# Walking through nanobody mutations against an HTH hxlR-type protein

The target is an HTH hxlR-type domain-containing protein from Bacteroidota.

Target sequence: MESKNDKNEFKSLACIQSLKAIEDALHVLGGKWKLRIVVGIASGYNRFNELQKAVEGISARVLSNELEDLETNGVIVRKVEAEATPVIVSYEPTEYANTVIPIVNTLADWGKNHRNKLQNECHL

Starting nanobody, numbered sequentially along the chain: QLQLQESGPGLVKPSETLSLTCTVSGGSVSVFNAFWGWIRQPPGKGLEWIGDINSFGNTDYNPSLENRVTISVDTSKNQFSLKLSSVTAADTAVYYCARLRAIGPGRRVLDVRGQGTLVTVSS

Folding the sequences together gives this model.
């Protein structure tokens, strides 16, 4: 026998599990900057100053924090070429970062489709 | 072992569109740092970079060709392609697909190259 409370609890549990998964994804990749930083690194802007210039509007303090978060979550690694003159510090994607590619592309596709929808409706 | 293979027509009529496909094997086109590109060598001349595309759809084209060039990626087929419109005899060349690696902003080095395919533009 399925009670109304059991059925509601079952649906609520499934919703809570989906929300937790989304929260985990946003913790790693969410916010104003993380995906833009990731794409910048992928485009060859892998030194701090180059990346700050490529990600318009980001402060050095915020960029440093975001890079630390991305490194902690295994998306990028900081590389130090201590034998170079001057010492070279760069940021490189990990193999795990390849899993981010479809997320970025899906978001970009959705954003493009949404922009087209708004433009067509505005002309009415 | 990553391998790149060009395919497409070897003969194209003037004013038409040159269309080539590169099939990637031994690896994926969906690689974070990869740039998938096209280079060509006209008879008796050096290599000319045509353009490239990364896994996010960001393209960079040779300014002398950019009005006529489209590069795209098909991840489901593990391929990328070149379209060069309004061709003339000056577009006759050996065309190579390539994986490029960034060594700085706007700077690329050739990492892996295909065998090349001759495309002749002639009536």
């Amino acid at each position: 026998m399925e009670s109304k409370n059991d059925k509601n609890e079952f649906k609520s549990l499934a919703c809570i599990q989906s929300l937790k998964a989304i929260e985990d994804a946003l913790h790693v990749l969410g916010g104003k900057w993380k995906l833009r930083i990731v794409v910048g690194i992928a485009s060859g802007y892998n030194r701090f100053n180059e990346l700050q210039k490529a990600v318009e509007g980001i402060s050095a303090r915020v960029l440093s924090n975001e890079l630390e978060d991305l490194e902690t979550n295994g998306v990028i690694v900081r590389k130090v070429e201590a034998e170079a003159t001057p010492v070279i510090v760069s940021y490189e994607p990990t193999e795990y970062a390849n899993t981010v590619i479809p997320i970025v592309n899906t978001l970009a596709d959705w954003g493009k489709n949404h922009r087209n929808k708004l433009q067509n409706e505005c002309h009415l | 072992q990553l391998q790149l293979q060009e395919s497409g027509p070897g003969l194209v009529k003037p004013s038409e569109t040159l269309s080539l496909t590169c099939t990637v094997s031994g690896g994926s086109v969906s690689v974070f740092n990869a740039f998938w590109g096209w280079i060509r060598q006209p008879p008796g001349k050096g290599l000319e970079w045509i353009g490239d595309i990364n896994s996010f759809g960001n393209t960079d084209y040779n300014p002398s060709l950019e009005n006529r060039v489209t590069i795209s990626v098909d991840t489901s087929k593990n391929q990328f392609s070149l379209k060069l419109s309004s061709v003339t005899a000056a577009d006759t060349a050996v065309y190579y697909c390539a994986r490029l690696r960034a060594i700085g902003p706007g700077r690329r080095v050739l990492d892996v190259r295909g065998q090349g395919t001759l495309v002749t533009v002639s009536s």

Every binding outcome here is judged from a predicted structure, so both structures and outcomes are computed rather than measured.

## Design 1

Mutating binder phenylalanine 32 to methionine and alanine 102 to threonine produces much tighter predicted binding. The starting nanobody has no reliable placement on the target. Now Met32, in the CDR1 loop, nestles among target Val38, Ala42, Pro93, Ala97 and Ile101, and its backbone hydrogen-bonds to Asn98. In CDR3, Thr102 rests against target Gly44.

Flexible, nonpolar methionine plausibly suits this hydrophobic pocket, although the design cannot separate the two mutations. Both carry forward in the running best.

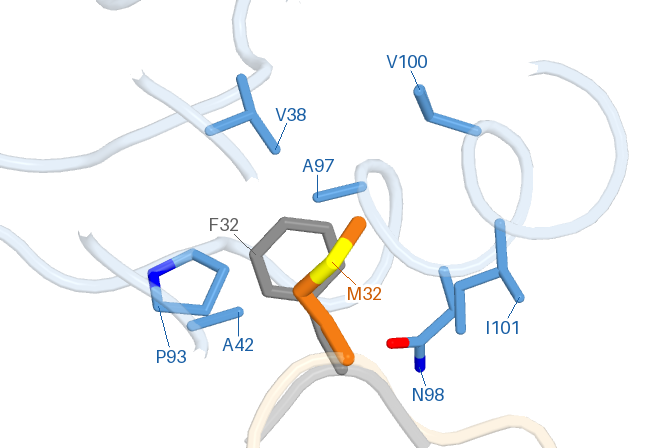
Phenylalanine 32 (gray) to methionine (orange), with target residues including Val38, Ala42 and Ile101 in blue. The close-ups each come from a single predicted structure, whose polar contacts are dashed; the discussion ignores those that don't recur across predictions.

## Design 2

The mutations methionine 32 to phenylalanine and phenylalanine 56 to lysine severely compromise predicted affinity. In the running best, Phe56 of CDR2 lies on target Val39, Ile101 and Val104. Lysine would bring a charge to that nonpolar patch, while position 32 regains a rigid ring. Either could explain why the binder no longer docks convincingly, and neither is kept.

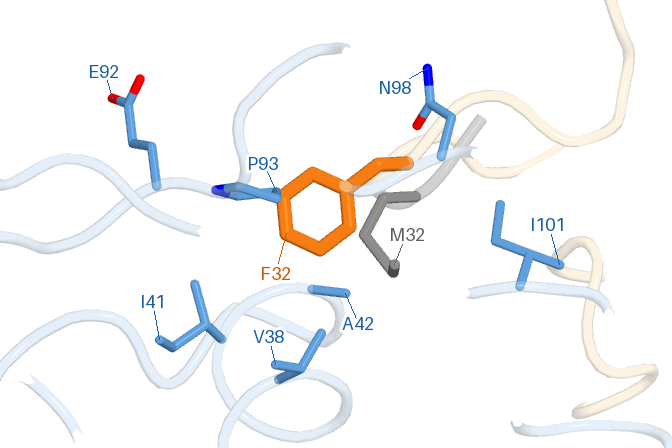
Methionine 32 to phenylalanine, overlaid on the earlier pose near target Val38, Ala42 and Pro93.

## Design 3

The predicted outcome for proline 105 to glycine, compared with the running best, is roughly a wash. Pro105 of CDR3 sits against target Gly44, Tyr45 and Glu50, whereas glycine only grazes Gly44 and Glu50. The proline ring may contribute little, or glycine's flexibility may offset its loss. Proline stays for now.

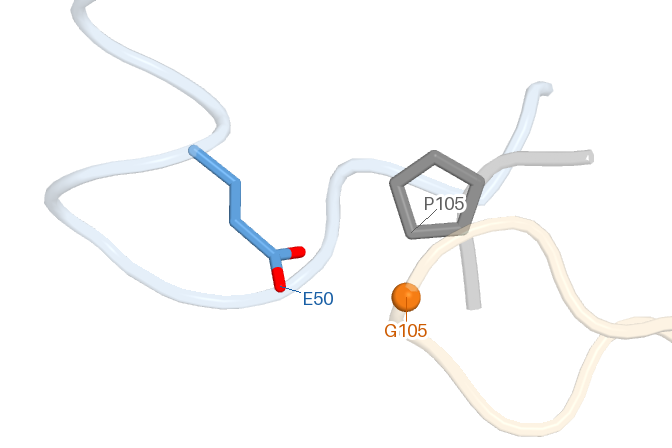
Proline 105 to glycine near target Glu50, with the old binder overlaid on the new pose.

## Design 4

Versus the running best, the variant with asparagine 33 to proline, phenylalanine 56 to methionine and proline 105 to phenylalanine is predicted to be much the weaker binder. All three loops change: Asn33 had met target Pro93, Phe56 the nonpolar patch, and Pro105 the surface around target Tyr45. Proline lacks a backbone NH and could distort CDR1, but without a dependable pose the cause stays open. The variant is dropped.

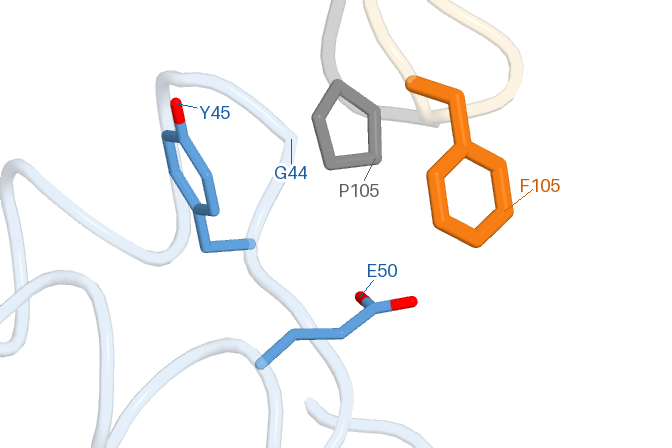
Proline 105 to phenylalanine, overlaid on the earlier pose beside target Gly44, Tyr45 and Glu50.

## Design 5

As a variant of the running best, serine 55 to leucine is a far weaker binder in the model. Ser55 of CDR2 fits against target Ile101 and hydrogen-bonds through its backbone to Asn105. Leucine loses both interactions and merely brushes Asn105. Even beside a hydrophobic residue, a larger nonpolar side chain needs room, and here there seems to be little. Serine is retained.

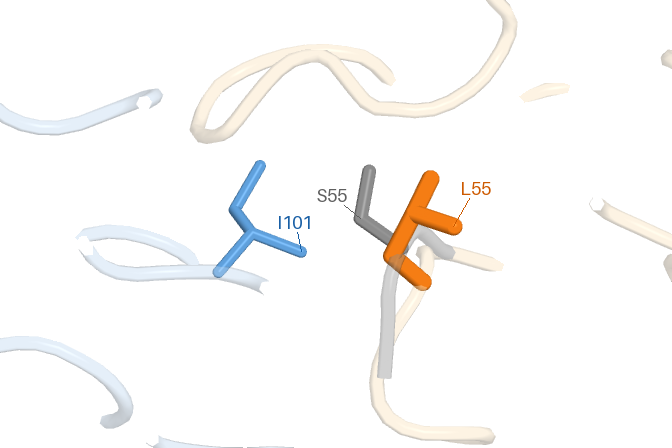
Serine 55 to leucine beside target Ile101.

## Design 6

Once methionine 32 to tyrosine, phenylalanine 56 to asparagine and threonine 102 to glutamine are introduced, the predicted interaction weakens sharply, leaving no trustworthy pose. Tyrosine may crowd the methionine pocket, and polar asparagine is an unlikely match for target Val39, Ile101 and Val104. Glutamine also lengthens the side chain beside target Gly44. None is kept.

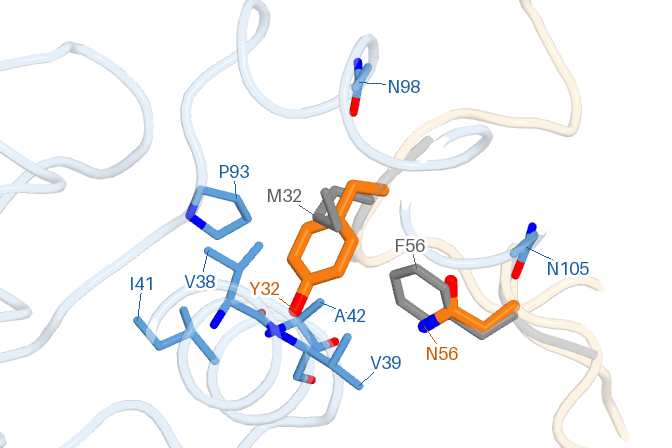
Methionine 32 to tyrosine and phenylalanine 56 to asparagine, overlaid on the earlier pose near target Val38, Val39 and Pro93.

## Design 7

What methionine 32 to leucine produces is weaker predicted binding. Leucine keeps the backbone hydrogen bond to target Asn98 and lies against Ala42, Pro93, Ala97, Asn98 and Ile101, but it no longer reaches Val38. Because this mutation stands alone, it suggests that the pocket rewards methionine's longer, unbranched shape as well as its hydrophobicity. Met32 stays.

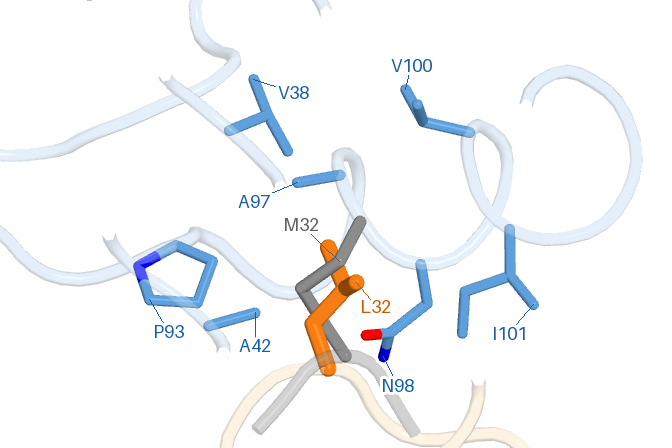
Methionine 32 to leucine among target Val38, Ala42, Pro93 and Ile101.

## Design 8

Together, serine 55 to alanine, asparagine 58 to isoleucine and proline 105 to glycine boost predicted affinity. Ala55 preserves serine's contact with target Ile101 and its backbone bond to Asn105, consistent with a site that favors small residues. Ile58 in CDR2 skims target Val39 and Ser43, where asparagine had no lasting contact. Gly105 again trades proline's packing for light contact with target Gly44 and Glu50, and binder Val31 now leans on target Asn98.

Glycine alone was about neutral, so the CDR2 mutations may matter more, but neither is isolated. All three enter the running best.

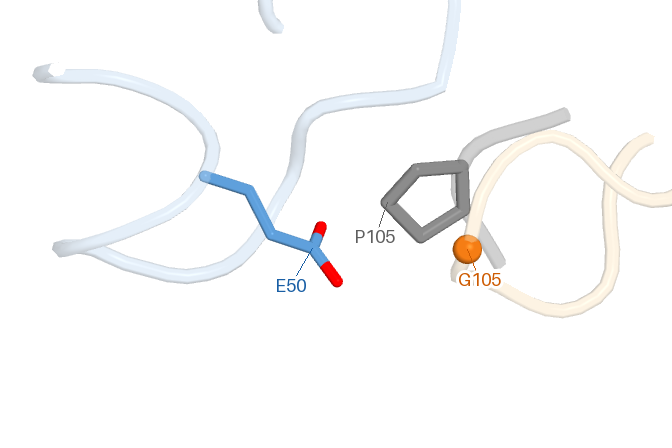
Proline 105 to glycine beside target Glu50, with the old binder superimposed on the new pose.

## Design 9

The predicted outcome for methionine 32 to aspartate with phenylalanine 35 to arginine is a heavy loss against the running best. No credible complex forms. Aspartate would put a charge in the hydrophobic pocket, which is usually costly, while arginine replaces a CDR1 ring that rested on target Ser43. Both are discarded.

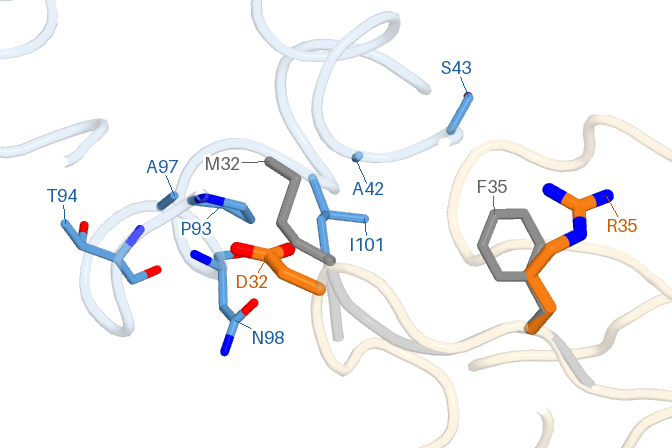
Methionine 32 to aspartate and phenylalanine 35 to arginine, overlaid on the earlier pose near target Ala42, Ser43 and Ile101.

## Design 10

Versus the running best, the variant with serine 30 to threonine, phenylalanine 56 to arginine and isoleucine 58 to asparagine is expected to bind far more weakly. Its placement becomes uncertain even with Met32 intact. Ser30 had only grazed target Asn98 and Ile101, and Ile58 was similarly peripheral, so the likeliest cause is arginine's charge at the nonpolar patch under Phe56. The running best stands.

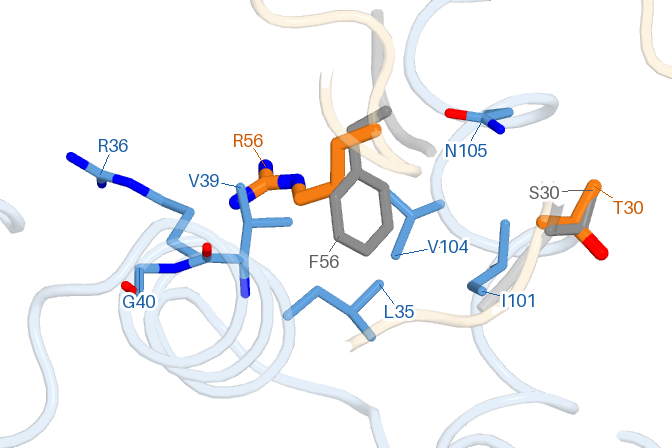
Phenylalanine 56 to arginine and serine 30 to threonine, overlaid on the earlier pose near target Val39, Ile101 and Val104.

## Design 11

With methionine 32 to phenylalanine, phenylalanine 35 to threonine and glycine 105 to leucine, the running best becomes a much weaker predicted binder, with no settled pose. A ring returns to the methionine pocket, the ring against target Ser43 disappears, and bulk arrives near target Gly44 and Glu50. Any of these could contribute, and none carries forward.

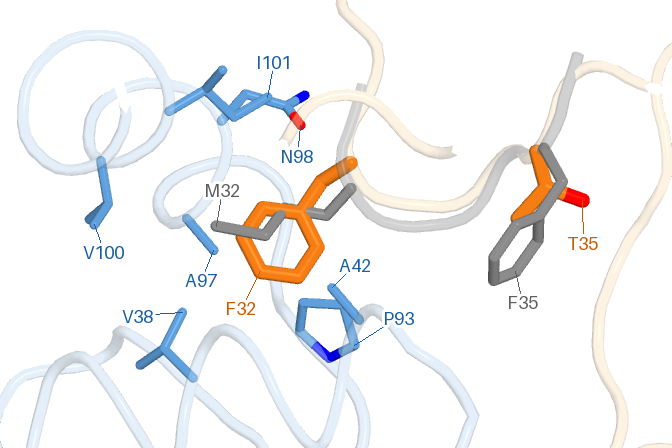
Methionine 32 to phenylalanine and phenylalanine 35 to threonine, with target Val38, Ala42 and Pro93.

## Design 12

Once methionine 32 to tryptophan, phenylalanine 35 to isoleucine and asparagine 54 to histidine are introduced, the modelled interaction weakens greatly and docking becomes unreliable. Asn54 of CDR2 had hydrogen-bonded to target Ser43, which Phe35 also contacts, so both of these partners change at once. Tryptophan may also be too large for the methionine pocket. The variant is set aside.

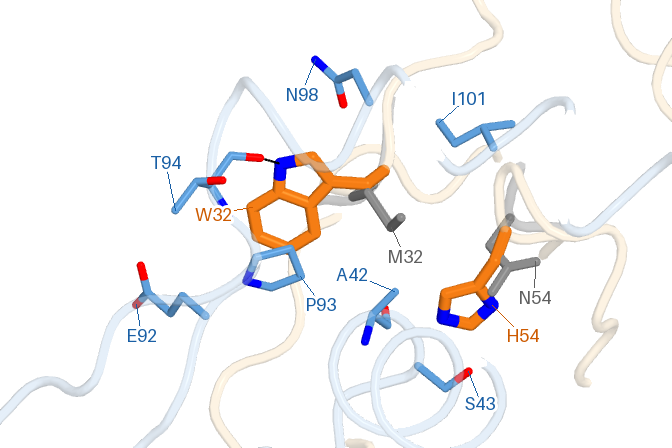
Methionine 32 to tryptophan and asparagine 54 to histidine, with target Ala42, Ser43 and Pro93.

## Design 13

The mutations methionine 32 to threonine and phenylalanine 56 to proline badly compromise predicted affinity. Both original side chains cover hydrophobic surface around target Ile101. Threonine is probably too short and polar to fill the pocket, and proline removes the aromatic ring while constraining CDR2. The binder finds no convincing position, and both mutations are dropped.

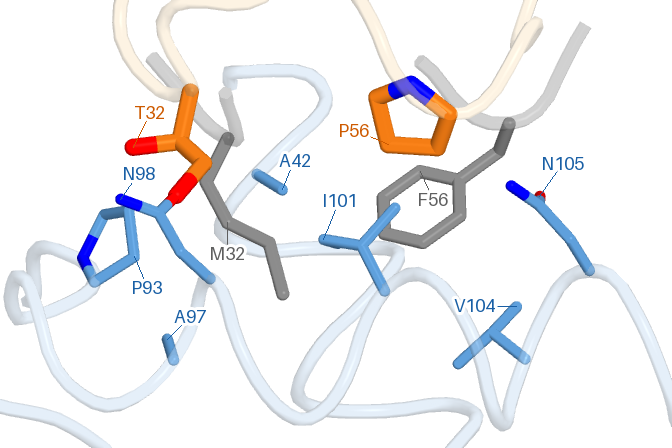
Methionine 32 to threonine and phenylalanine 56 to proline, with target Ala42, Ile101 and Val104.

## Design 14

The predicted outcome for alanine 34 to tyrosine, compared with the running best, is a gain. Neither residue at this CDR1 position touches the target consistently, so direct contacts do not explain it. Elsewhere, binder Gly106 gains a backbone-to-backbone hydrogen bond with target Gly44, which suggests that tyrosine may help position CDR3. Tyr34 joins the running best.

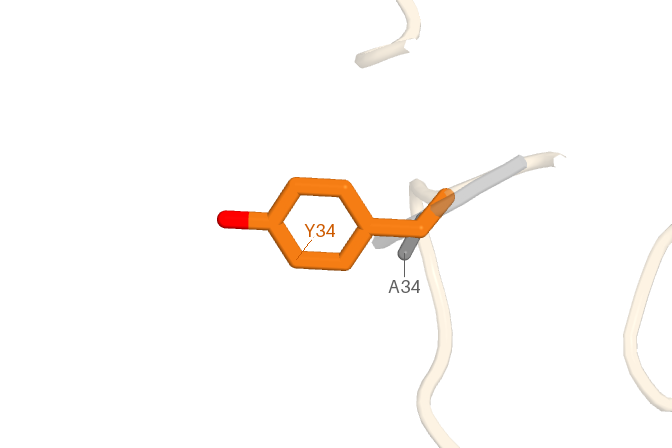
Alanine 34 to tyrosine, with no target residue near enough to draw.

## Design 15

As a variant of the running best, glycine 106 to aspartate is a weaker predicted binder. The backbone bond from position 106 to target Gly44 disappears, aspartate finds no stable partner, and neighboring Gly105 loses a backbone hydrogen bond to target Glu50. The loop may need a conformation that favors glycine, or the new negative charge may be repelled by Glu50. Gly106 stays.

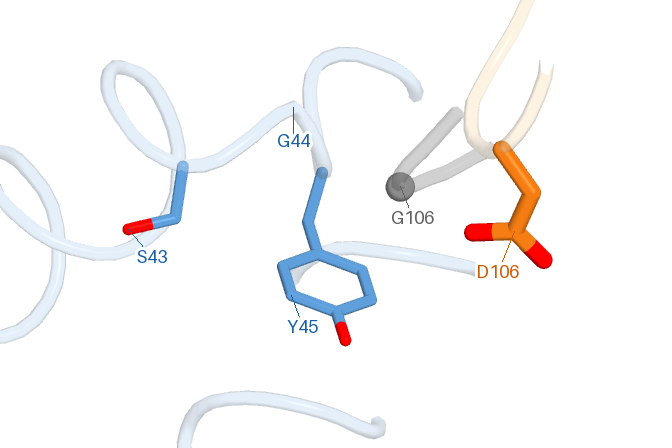
Glycine 106 to aspartate near target Ser43, Gly44 and Tyr45.

## Design 16

Once threonine 102 to leucine is introduced, the predicted interaction persists at about the same strength. Leucine keeps the contact with target Gly44 and adds Ala42. Binder Asn33 exchanges its packing on target Pro93 for a hydrogen bond to that residue's backbone, and the backbones of binder Ile103 and Gly105 gain bonds to target Asn46 and Ser90, respectively. However, Gly105 loses its bonds to target Gly44 and Glu50. The changes appear to cancel, and threonine is retained.

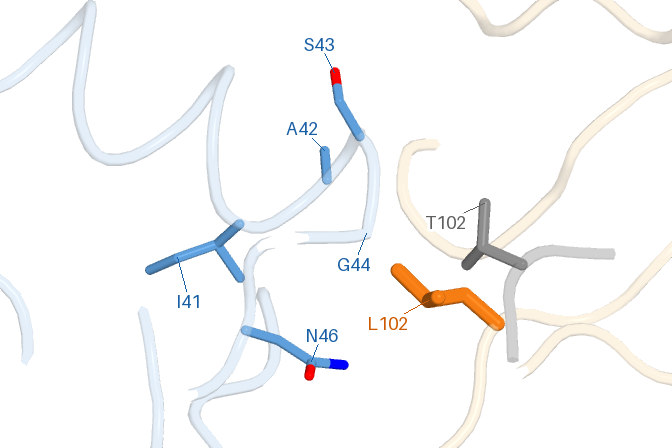
Threonine 102 to leucine near target Ala42, Gly44 and Asn46.

## What the target wants from a binder

The overall best is design 14, predicted to bind far better than the start. It carries Met32, Tyr34, Ala55, Ile58, Thr102 and Gly105.

Final sequence: QLQLQESGPGLVKPSETLSLTCTVSGGSVSVMNYFWGWIRQPPGKGLEWIGDINAFGITDYNPSLENRVTISVDTSKNQFSLKLSSVTAADTAVYYCARLRTIGGGRRVLDVRGQGTLVTVSS

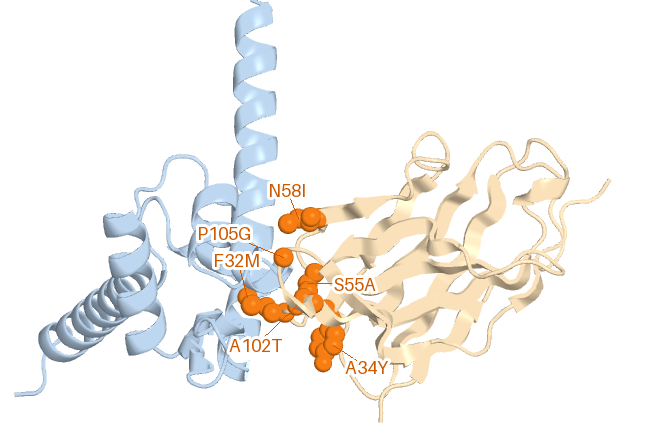
The final complex, with the target pale blue, the binder pale orange and side chains that differ from the start as orange spheres.

The predictions favor a hydrophobic center around target Ile101. At binder position 32, they prefer long, flexible methionine, which reaches target Val38. At 56, they favor phenylalanine over target Val39 and Val104, although that position only ever changes alongside others. Position 55 does best with a small residue, alanine or serine, whose backbone can bond to target Asn105.

Around that center, the favored design holds target Ser43 with Phe35 and Asn54, and bonds the backbone of Asn33 to that of target Ala42. CDR3 meets target Gly44 through Thr102, where leucine serves about equally, and through the backbones of Gly105 and Gly106. Tyr34 appears to help indirectly.

The predictions argue against leucine at 32 or 55 and aspartate at 106, each tested alone. Less directly, they disfavor aromatic, short polar or charged residues at 32, and replacing the rings at 35 and 56.